The surface that the starting nanobody covers on RsfS, the bacterial ribosomal silencing factor, comprises a strand near the target's C-terminus and a neighbouring helix near its N-terminus. All structures and outcomes described here are computational predictions, and none has been tested experimentally.

Target sequence: MVRPKTIAKFMLEKKATNIKIFDVRKITSITDFFIVCDASSEPQIKAILNHVSRSLKKKGMRPVNIEGQDRNDWVLIDYFDFIIHIFSEDKRAFYDIDRLWADAKITHIEDQDEK

Starting nanobody: QVQLVESGGGLVQAGDSLRLSCAASGRTFSEYSMAWFRQAPGKEREFVAAITSDGRIAYYADSVRGRFTISKDNAKNTVNLRMNSLKSEDTAIYYCAAILAEDFGDFDPNDGKYYWGQGTQVTVSS

Co-folded model of the target and the binder:
Amino acid sequence: MVRPKTIAKFMLEKKATNIKIFDVRKITSITDFFIVCDASSEPQIKAILNHVSRSLKKKGMRPVNIEGQDRNDWVLIDYFDFIIHIFSEDKRAFYDIDRLWADAKITHIEDQDEK
Amino acid sequence: QVQLVESGGGLVQAGDSLRLSCAASGRTFSEYSMAWFRQAPGKEREFVAAITSDGRIAYYADSVRGRFTISKDNAKNTVNLRMNSLKSEDTAIYYCAAILAEDFGDFDPNDGKYYWGQGTQVTVSS
Repeated sequence: MVRPKTIAKFMLEKKATNIKIFDVRKITSITDFFIVCDASSEPQIKAILNHVSRSLKKKGMRPVNIEGQDRNDWVLIDYFDFIIHIFSEDKRAFYDIDRLWADAKITHIEDQDEK
Repeated sequence: QVQLVESGGGLVQAGDSLRLSCAASGRTFSEYSMAWFRQAPGKEREFVAAITSDGRIAYYADSVRGRFTISKDNAKNTVNLRMNSLKSEDTAIYYCAAILAEDFGDFDPNDGKYYWGQGTQVTVSS
């Protein structure tokens, strides 16, 4: 079983920022967790998407659905028990996912090696 | 098996800073991920911050992000929590916790795989 913190680690490996885990088990039946991050560019969105999906495939996991692959501002990867969101930095506030799920238990992830 | 002793608690005013330290004894401190939890009277123990065994990744509860900093010093067998901009709602007993890196999964204090210190009191007056 892959845990949300492992997904966040994969995101960090591709320099994702503003990484949050939303525990939504007590507030919706859609999924158990949202794991959300920002990317600074379209190539970085693709790099994060590819790295996360390939890393999870090595652990025997395949997505139920992937949306937004042709976009430059938002990608969603649905793994049933968790949903991954990759946003462009400039669109993160526009899609307002942080406010929509503000009642969730939120954990922030930071890379201590970045200076 | 690891043994943990917290220090650095005390009475401070809102807006002050405080630094908690946790000294670890026992074998192979570098194999443990470390965390701070806290418990206010009448409340359940809650996650505050964690750091991976190699010190490269830190995790923060939403309520403390930007104010608290966790750090791990494998050479000194310590983990620290620097707490800035303290608020009255930060008043609690703070517990240092250790978990083997291979067992580190979520931030549930009821996991059963954490080793716990005895706690240190932090009181923030307005």

Residues are numbered sequentially along each chain, without an antibody numbering scheme. The binder's Arg56, Ala58, Tyr60 and Asp62, spanning CDR2 and the adjoining framework, form backbone hydrogen bonds with the target's Gln112, Glu110, His108 and Ile106, respectively. Nearby, CDR3 reaches the target's Lys5 and Thr107. Each variant is made from, and compared with, the best design so far, called the baseline.

Variant 1 combines Ile57Lys in CDR2 with Phe104Tyr in CDR3. Ile57 packs against the target's Lys9 and Leu12, while Phe104 rests on the target's Lys5 and forms a backbone hydrogen bond to it. The variant ranks far worse, and no reliable binding arrangement emerges. A positive charge beside the target's Lys9 is plausibly unfavorable, but the effects of the two changes cannot be separated.

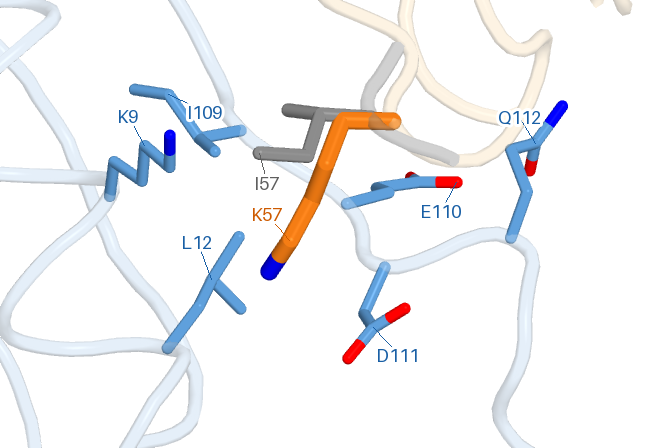
Ile57Lys laid onto the baseline pose near the target's Lys9 and Leu12, with the old side chain gray, the new one orange and target residues blue. In every panel, a dashed line is a polar contact in that particular model; a bond that most other predictions lack is treated as absent in the text.

Variant 2 carries Asp106Gly, at a CDR3 residue that only grazes the target's Arg3. The modelled interface improves, and this design becomes the baseline. Gly106 itself merely brushes the target's Lys5, but the binder's Glu102 gains a salt bridge to that lysine, and its Phe104 moves from Lys5 to the target's Met1 and Val2. The binder's Arg65 loses a hydrogen bond to the target's His108. Glycine may act indirectly, by letting the loop settle differently.

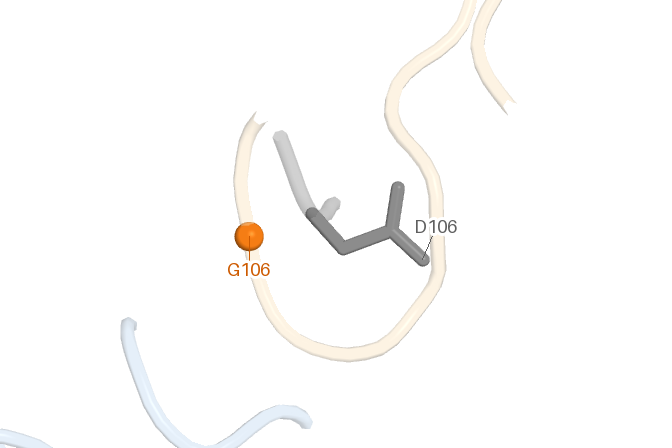
Close-up of Asp106Gly, with no target residue near enough to be drawn.

Variant 3 pairs Ile57Phe with Ala58Trp. Ile57 lies on the target's Lys9 and Leu12, and Ala58 bonds through its backbone to the target's Glu110 while touching Gln112. Predicted binding is much weaker. The nanobody adopts a different pose, with Phe57 against the target's Phe34, Leu76, His85, Ile97 and Trp101, and Trp58 lacking a stable partner. Adjacent aromatic rings may be too bulky for the original site, although neither change can be blamed individually.

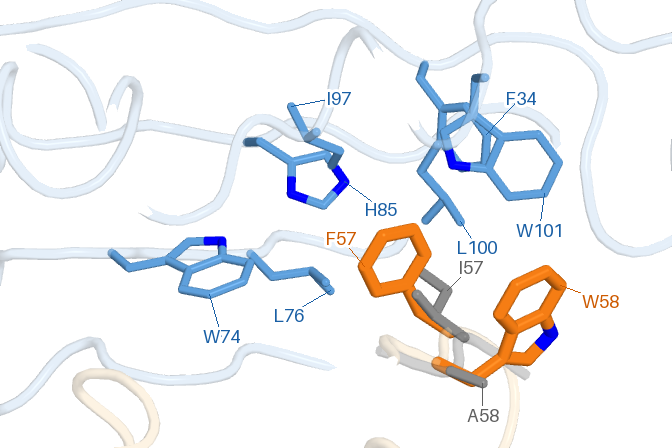
Ile57Phe and Ala58Trp, with the old binder laid onto the new pose near the target's Phe34, Leu76 and Trp101.

Variant 4 introduces Gly105Asn in CDR3, where the glycine makes only glancing contact with the target's Ile21, Arg25 and Phe33. Predicted affinity decreases. Asn105 leans on the target's Arg3, the binder's Phe104 returns to the target's Lys5, and the salt bridge from the binder's Glu102 disappears. A side chain here seems to undo the loop arrangement that accompanies Asp106Gly.

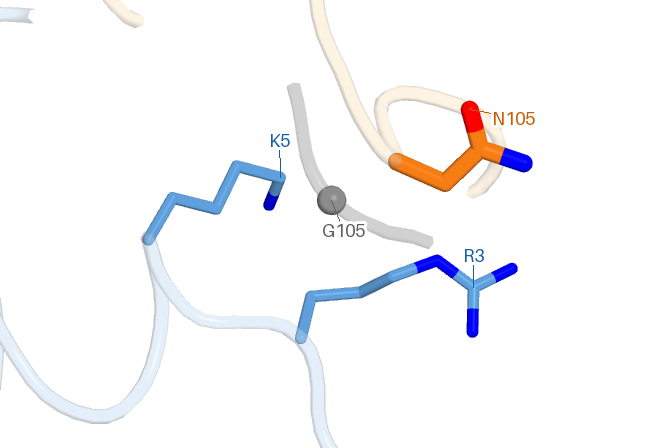
Gly105Asn near the target's Arg3 and Lys5, with the old binder laid onto the new pose.

Variant 5 makes the change Tyr59Arg in CDR2, replacing a ring that sits against the target's Lys5, Thr107 and Ile109. It is predicted to bind far more weakly, and the model cannot place it with confidence. Arginine probably fails to reproduce the ring's broad packing, and it brings a positive charge toward the target's lysines.

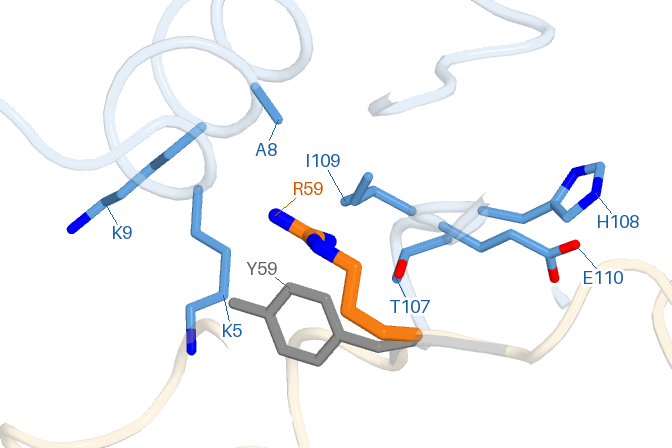
Tyr59Arg laid onto the baseline pose, with the target's Lys5, Lys9, Thr107 and Ile109.

In variant 6, Ile57Gln alone alters the residue that contacts the target's Lys9 and Leu12. The modelled interface deteriorates sharply, leaving no dependable pose. Glutamine is uncharged, so repulsion cannot be the whole explanation at this position. More likely, the leucine and the hydrocarbon stem of the lysine need a compact nonpolar partner.

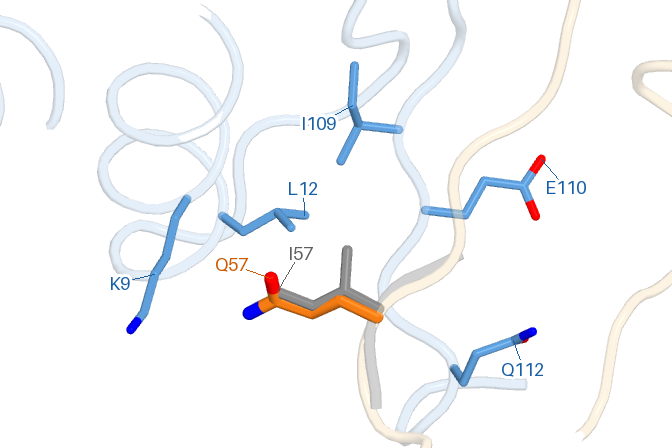
Ile57Gln beside the target's Lys9, Leu12 and Ile109.

Variant 7 places a flexible nonpolar side chain in CDR3 through Gly105Met, at the glycine that skims the target's Ile21, Arg25 and Phe33. It ranks worse than the baseline. Like asparagine, methionine ends up on the target's Arg3, and the binder again loses the Glu102 salt bridge as its Phe104 shifts back to the target's Lys5. Similar behavior from polar and nonpolar residues suggests that the loss of glycine matters more than polarity.

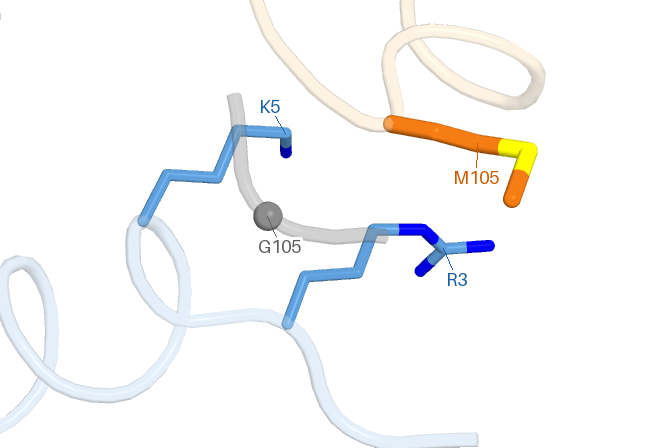
Gly105Met with the target's Arg3 and Lys5, the old binder laid onto the new pose.

Variant 8 joins Ile57Lys to Glu102Asp. In the baseline, Ile57 covers the target's Lys9 and Leu12, and Glu102 of CDR3 pairs with the charge of the target's Lys5. Predicted affinity decreases greatly, and the complex has no well-defined arrangement. The shorter aspartate might not reach the lysine, but replacing Ile57 could suffice to explain the result, as variant 6 indicates.

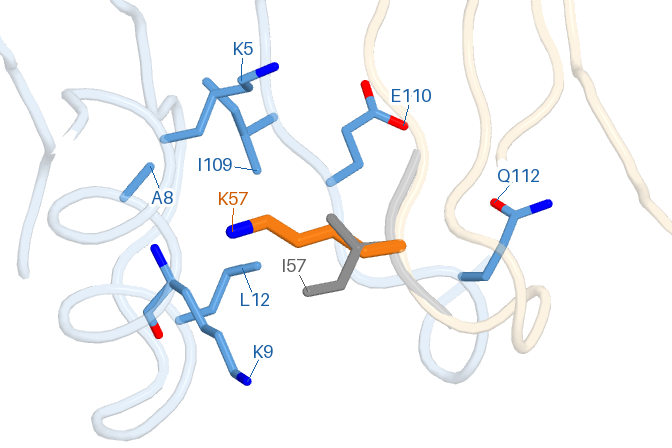
Ile57Lys laid onto the baseline pose, near the target's Lys5, Lys9 and Leu12.

Variant 9 enlarges a CDR2 residue with Ala58Val. The alanine touches the target's Gln112 and shares a backbone hydrogen bond with its Glu110. Predicted binding is stronger, and the change is carried into the baseline. Val58 keeps both interactions and also packs against Glu110. Its small branched side chain probably fills space along the target strand, and valine's preference for extended backbones may support the pairing.

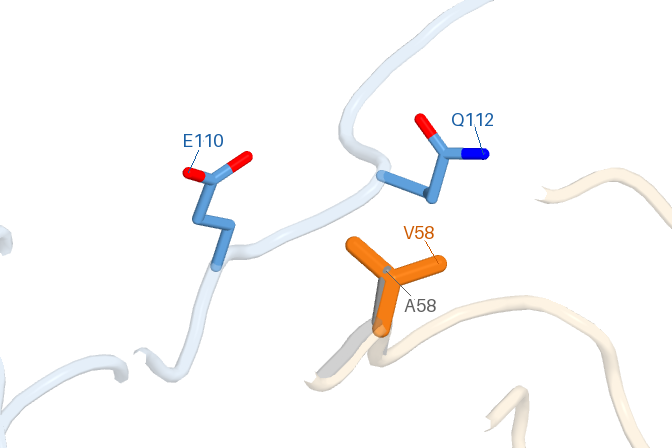
Ala58Val next to the target's Glu110 and Gln112.

Variant 10 carries Gly105Arg, at a glycine now in faint contact with the target's Pro4, Arg25 and Phe33. This design ranks far worse. Arg105 lies against the target's Arg3, bringing like charges together, and the binder's Glu102 and Phe104 lose their baseline contacts as in the earlier changes here. Repulsion may add to the cost of giving up glycine.

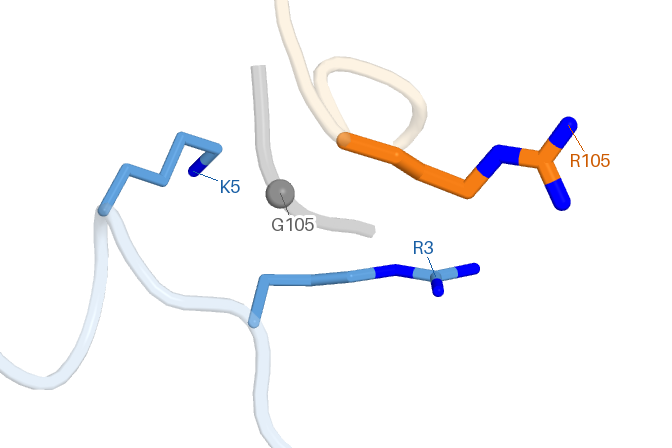
Gly105Arg near the target's Arg3 and Lys5, with the old binder laid onto the new pose.

Variant 11 introduces Phe107Met, at a CDR3 residue that packs against the target's Lys5. Predicted binding is much weaker. Met107 nevertheless reaches the target's Ile21, Phe33 and Thr107 as well as Lys5, and the binder's Glu44 gains a salt bridge to the target's Lys26. The binder's Glu102 loses its salt bridge, and its Phe104 leaves the target's Met1 and Val2. This mixture of gains and losses does not readily account for so large a decline.

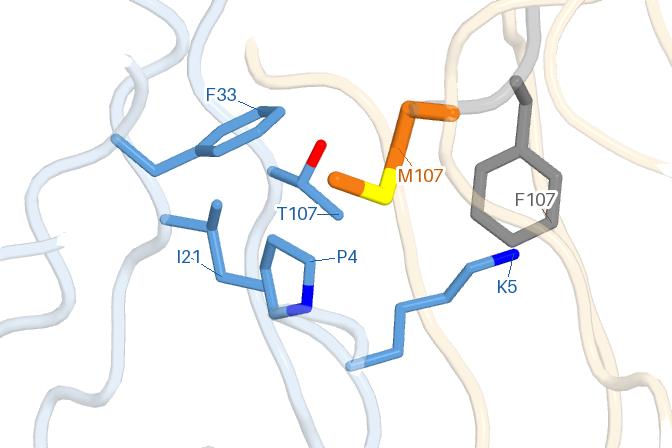
Phe107Met among the target's Pro4, Lys5, Ile21, Phe33 and Thr107.

In variant 12, Val58Tyr replaces the valine that bonds to the backbone of the target's Glu110 and packs on Glu110 and Gln112. The modelled interface deteriorates markedly. Tyr58 preserves these interactions and even adds contact with the target's Asp111, so the contacts offer no explanation. A large ring may simply fit this stretch of strand less comfortably than a small side chain.

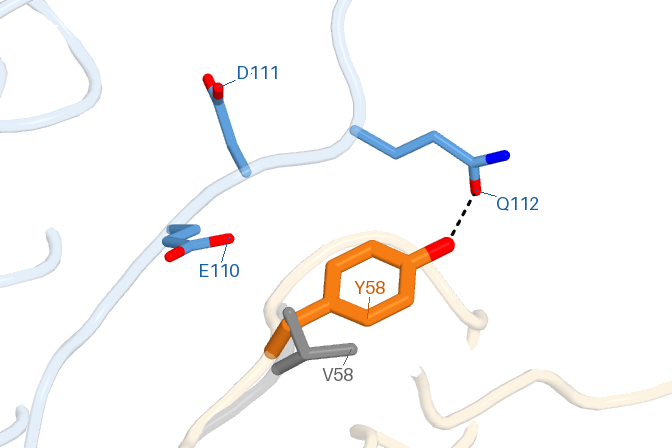
Val58Tyr alongside the target's Glu110, Asp111 and Gln112.

Variant 13 combines Arg56Lys in CDR2 with Phe107Met. Arg56 forms a backbone hydrogen bond with the target's Gln112, and Phe107 rests on the target's Lys5. The variant is predicted to bind more tightly, and both changes enter the baseline. Lys56 keeps the backbone bond, while Met107 nestles among the target's Pro4, Lys5, Ile21 and Phe33, a largely nonpolar patch suited to its flexible chain. The binder's Phe47 gains packing on the target's Lys5 and Thr107, and its Tyr59 bonds to the Lys5 backbone, although the Glu102 salt bridge is lost. Comparison with variant 11 shows that Met107 is favorable only alongside Lys56, a dependence that the contacts of Lys56 do not explain.

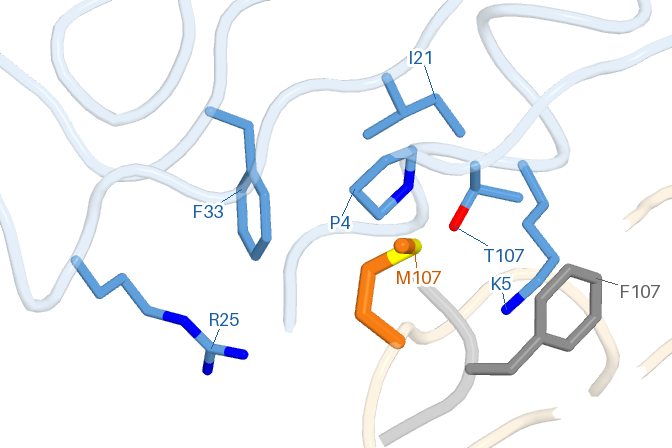
Phe107Met with the target's Pro4, Lys5, Ile21 and Phe33, the old binder laid onto the new pose.

Variant 14 makes the change Gly105Leu, where the glycine now forms a backbone hydrogen bond with the main chain of the target's Lys5. Predicted affinity decreases. Leu105 packs on that lysine but no longer makes the bond, and the binder's Glu102 loses a backbone hydrogen bond to the target's Arg3. The side chain probably keeps the loop from approaching as closely.

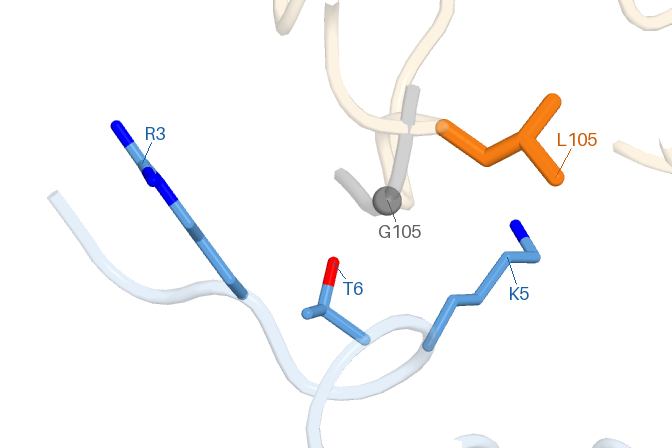
Gly105Leu beside the target's Arg3, Lys5 and Thr6.

Variant 15 puts a much smaller residue at the same position, with Gly105Ser replacing the glycine bonded to the target's Lys5. The result ranks far worse. Ser105 contacts the target's Arg3 instead, and the binder loses both the Phe47 packing and the Tyr59 hydrogen bond. Since even serine is poorly tolerated, the loop may require a backbone shape that is accessible mainly to glycine.

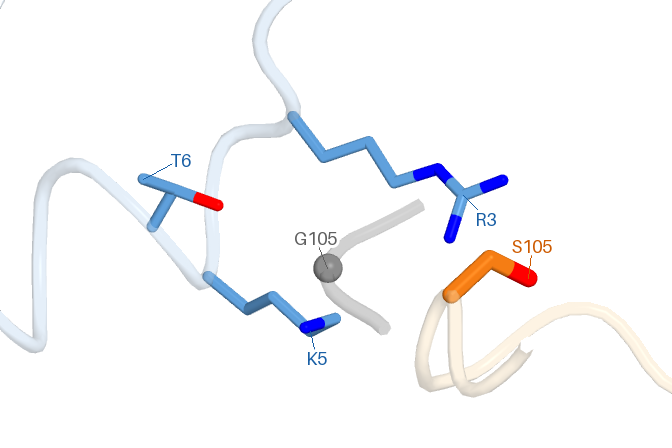
Gly105Ser near the target's Arg3, Lys5 and Thr6.

Variant 16 carries Gly55Tyr, at a CDR2 glycine that lightly brushes the target's Gln112 and Glu114. It is predicted to bind much more weakly. Tyr55 only grazes Gln112, while farther away the binder's Phe47 loses its packing and its Tyr59 loses the bond to the target's Lys5. The ring gains almost nothing locally and may distort the CDR2 turn.

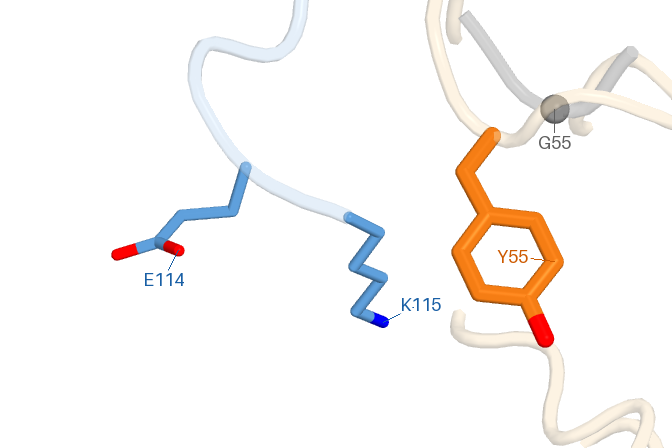
Gly55Tyr with the target's Glu114 and Lys115.

The best design overall is variant 13, which carries Arg56Lys, Ala58Val, Asp106Gly and Phe107Met. It ranks far better than the starting nanobody, and its interface is predicted with confidence.

Final nanobody: QVQLVESGGGLVQAGDSLRLSCAASGRTFSEYSMAWFRQAPGKEREFVAAITSDGKIVYYADSVRGRFTISKDNAKNTVNLRMNSLKSEDTAIYYCAAILAEDFGGMDPNDGKYYWGQGTQVTVSS

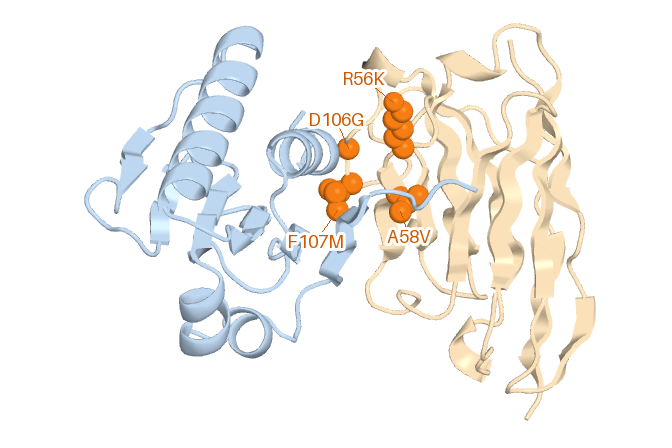
The whole final complex, with the target pale blue, the binder pale orange and side chains that differ from the start shown as orange spheres.

The predictions favor a binder that pairs its backbone with the target from Ile106 to Gln112, using binder positions 56, 58, 60 and 62, with the binder's Arg65 offering a charge partner to the target's Glu110. Along this stretch, they favor compact nonpolar side chains at binder positions 57 and 58: isoleucine against the target's Lys9 and Leu12, and valine against its Glu110 and Gln112. Tyrosine at position 59 spans the target's Lys5 and Ile109. In CDR3, the favored residues are glycines at 105 and 106, which hydrogen-bond to the target's Lys5, and methionine at 107 on the target's Pro4, Ile21 and Phe33, provided that lysine occupies position 56.

The same predictions disfavor polar residues at binder position 57, large rings at 55 and 58, and every replacement tried for Gly105. They also argue against positive side chains facing the target's Arg3, Lys5 or Lys9, and against assuming that additional contacts alone make a better interface.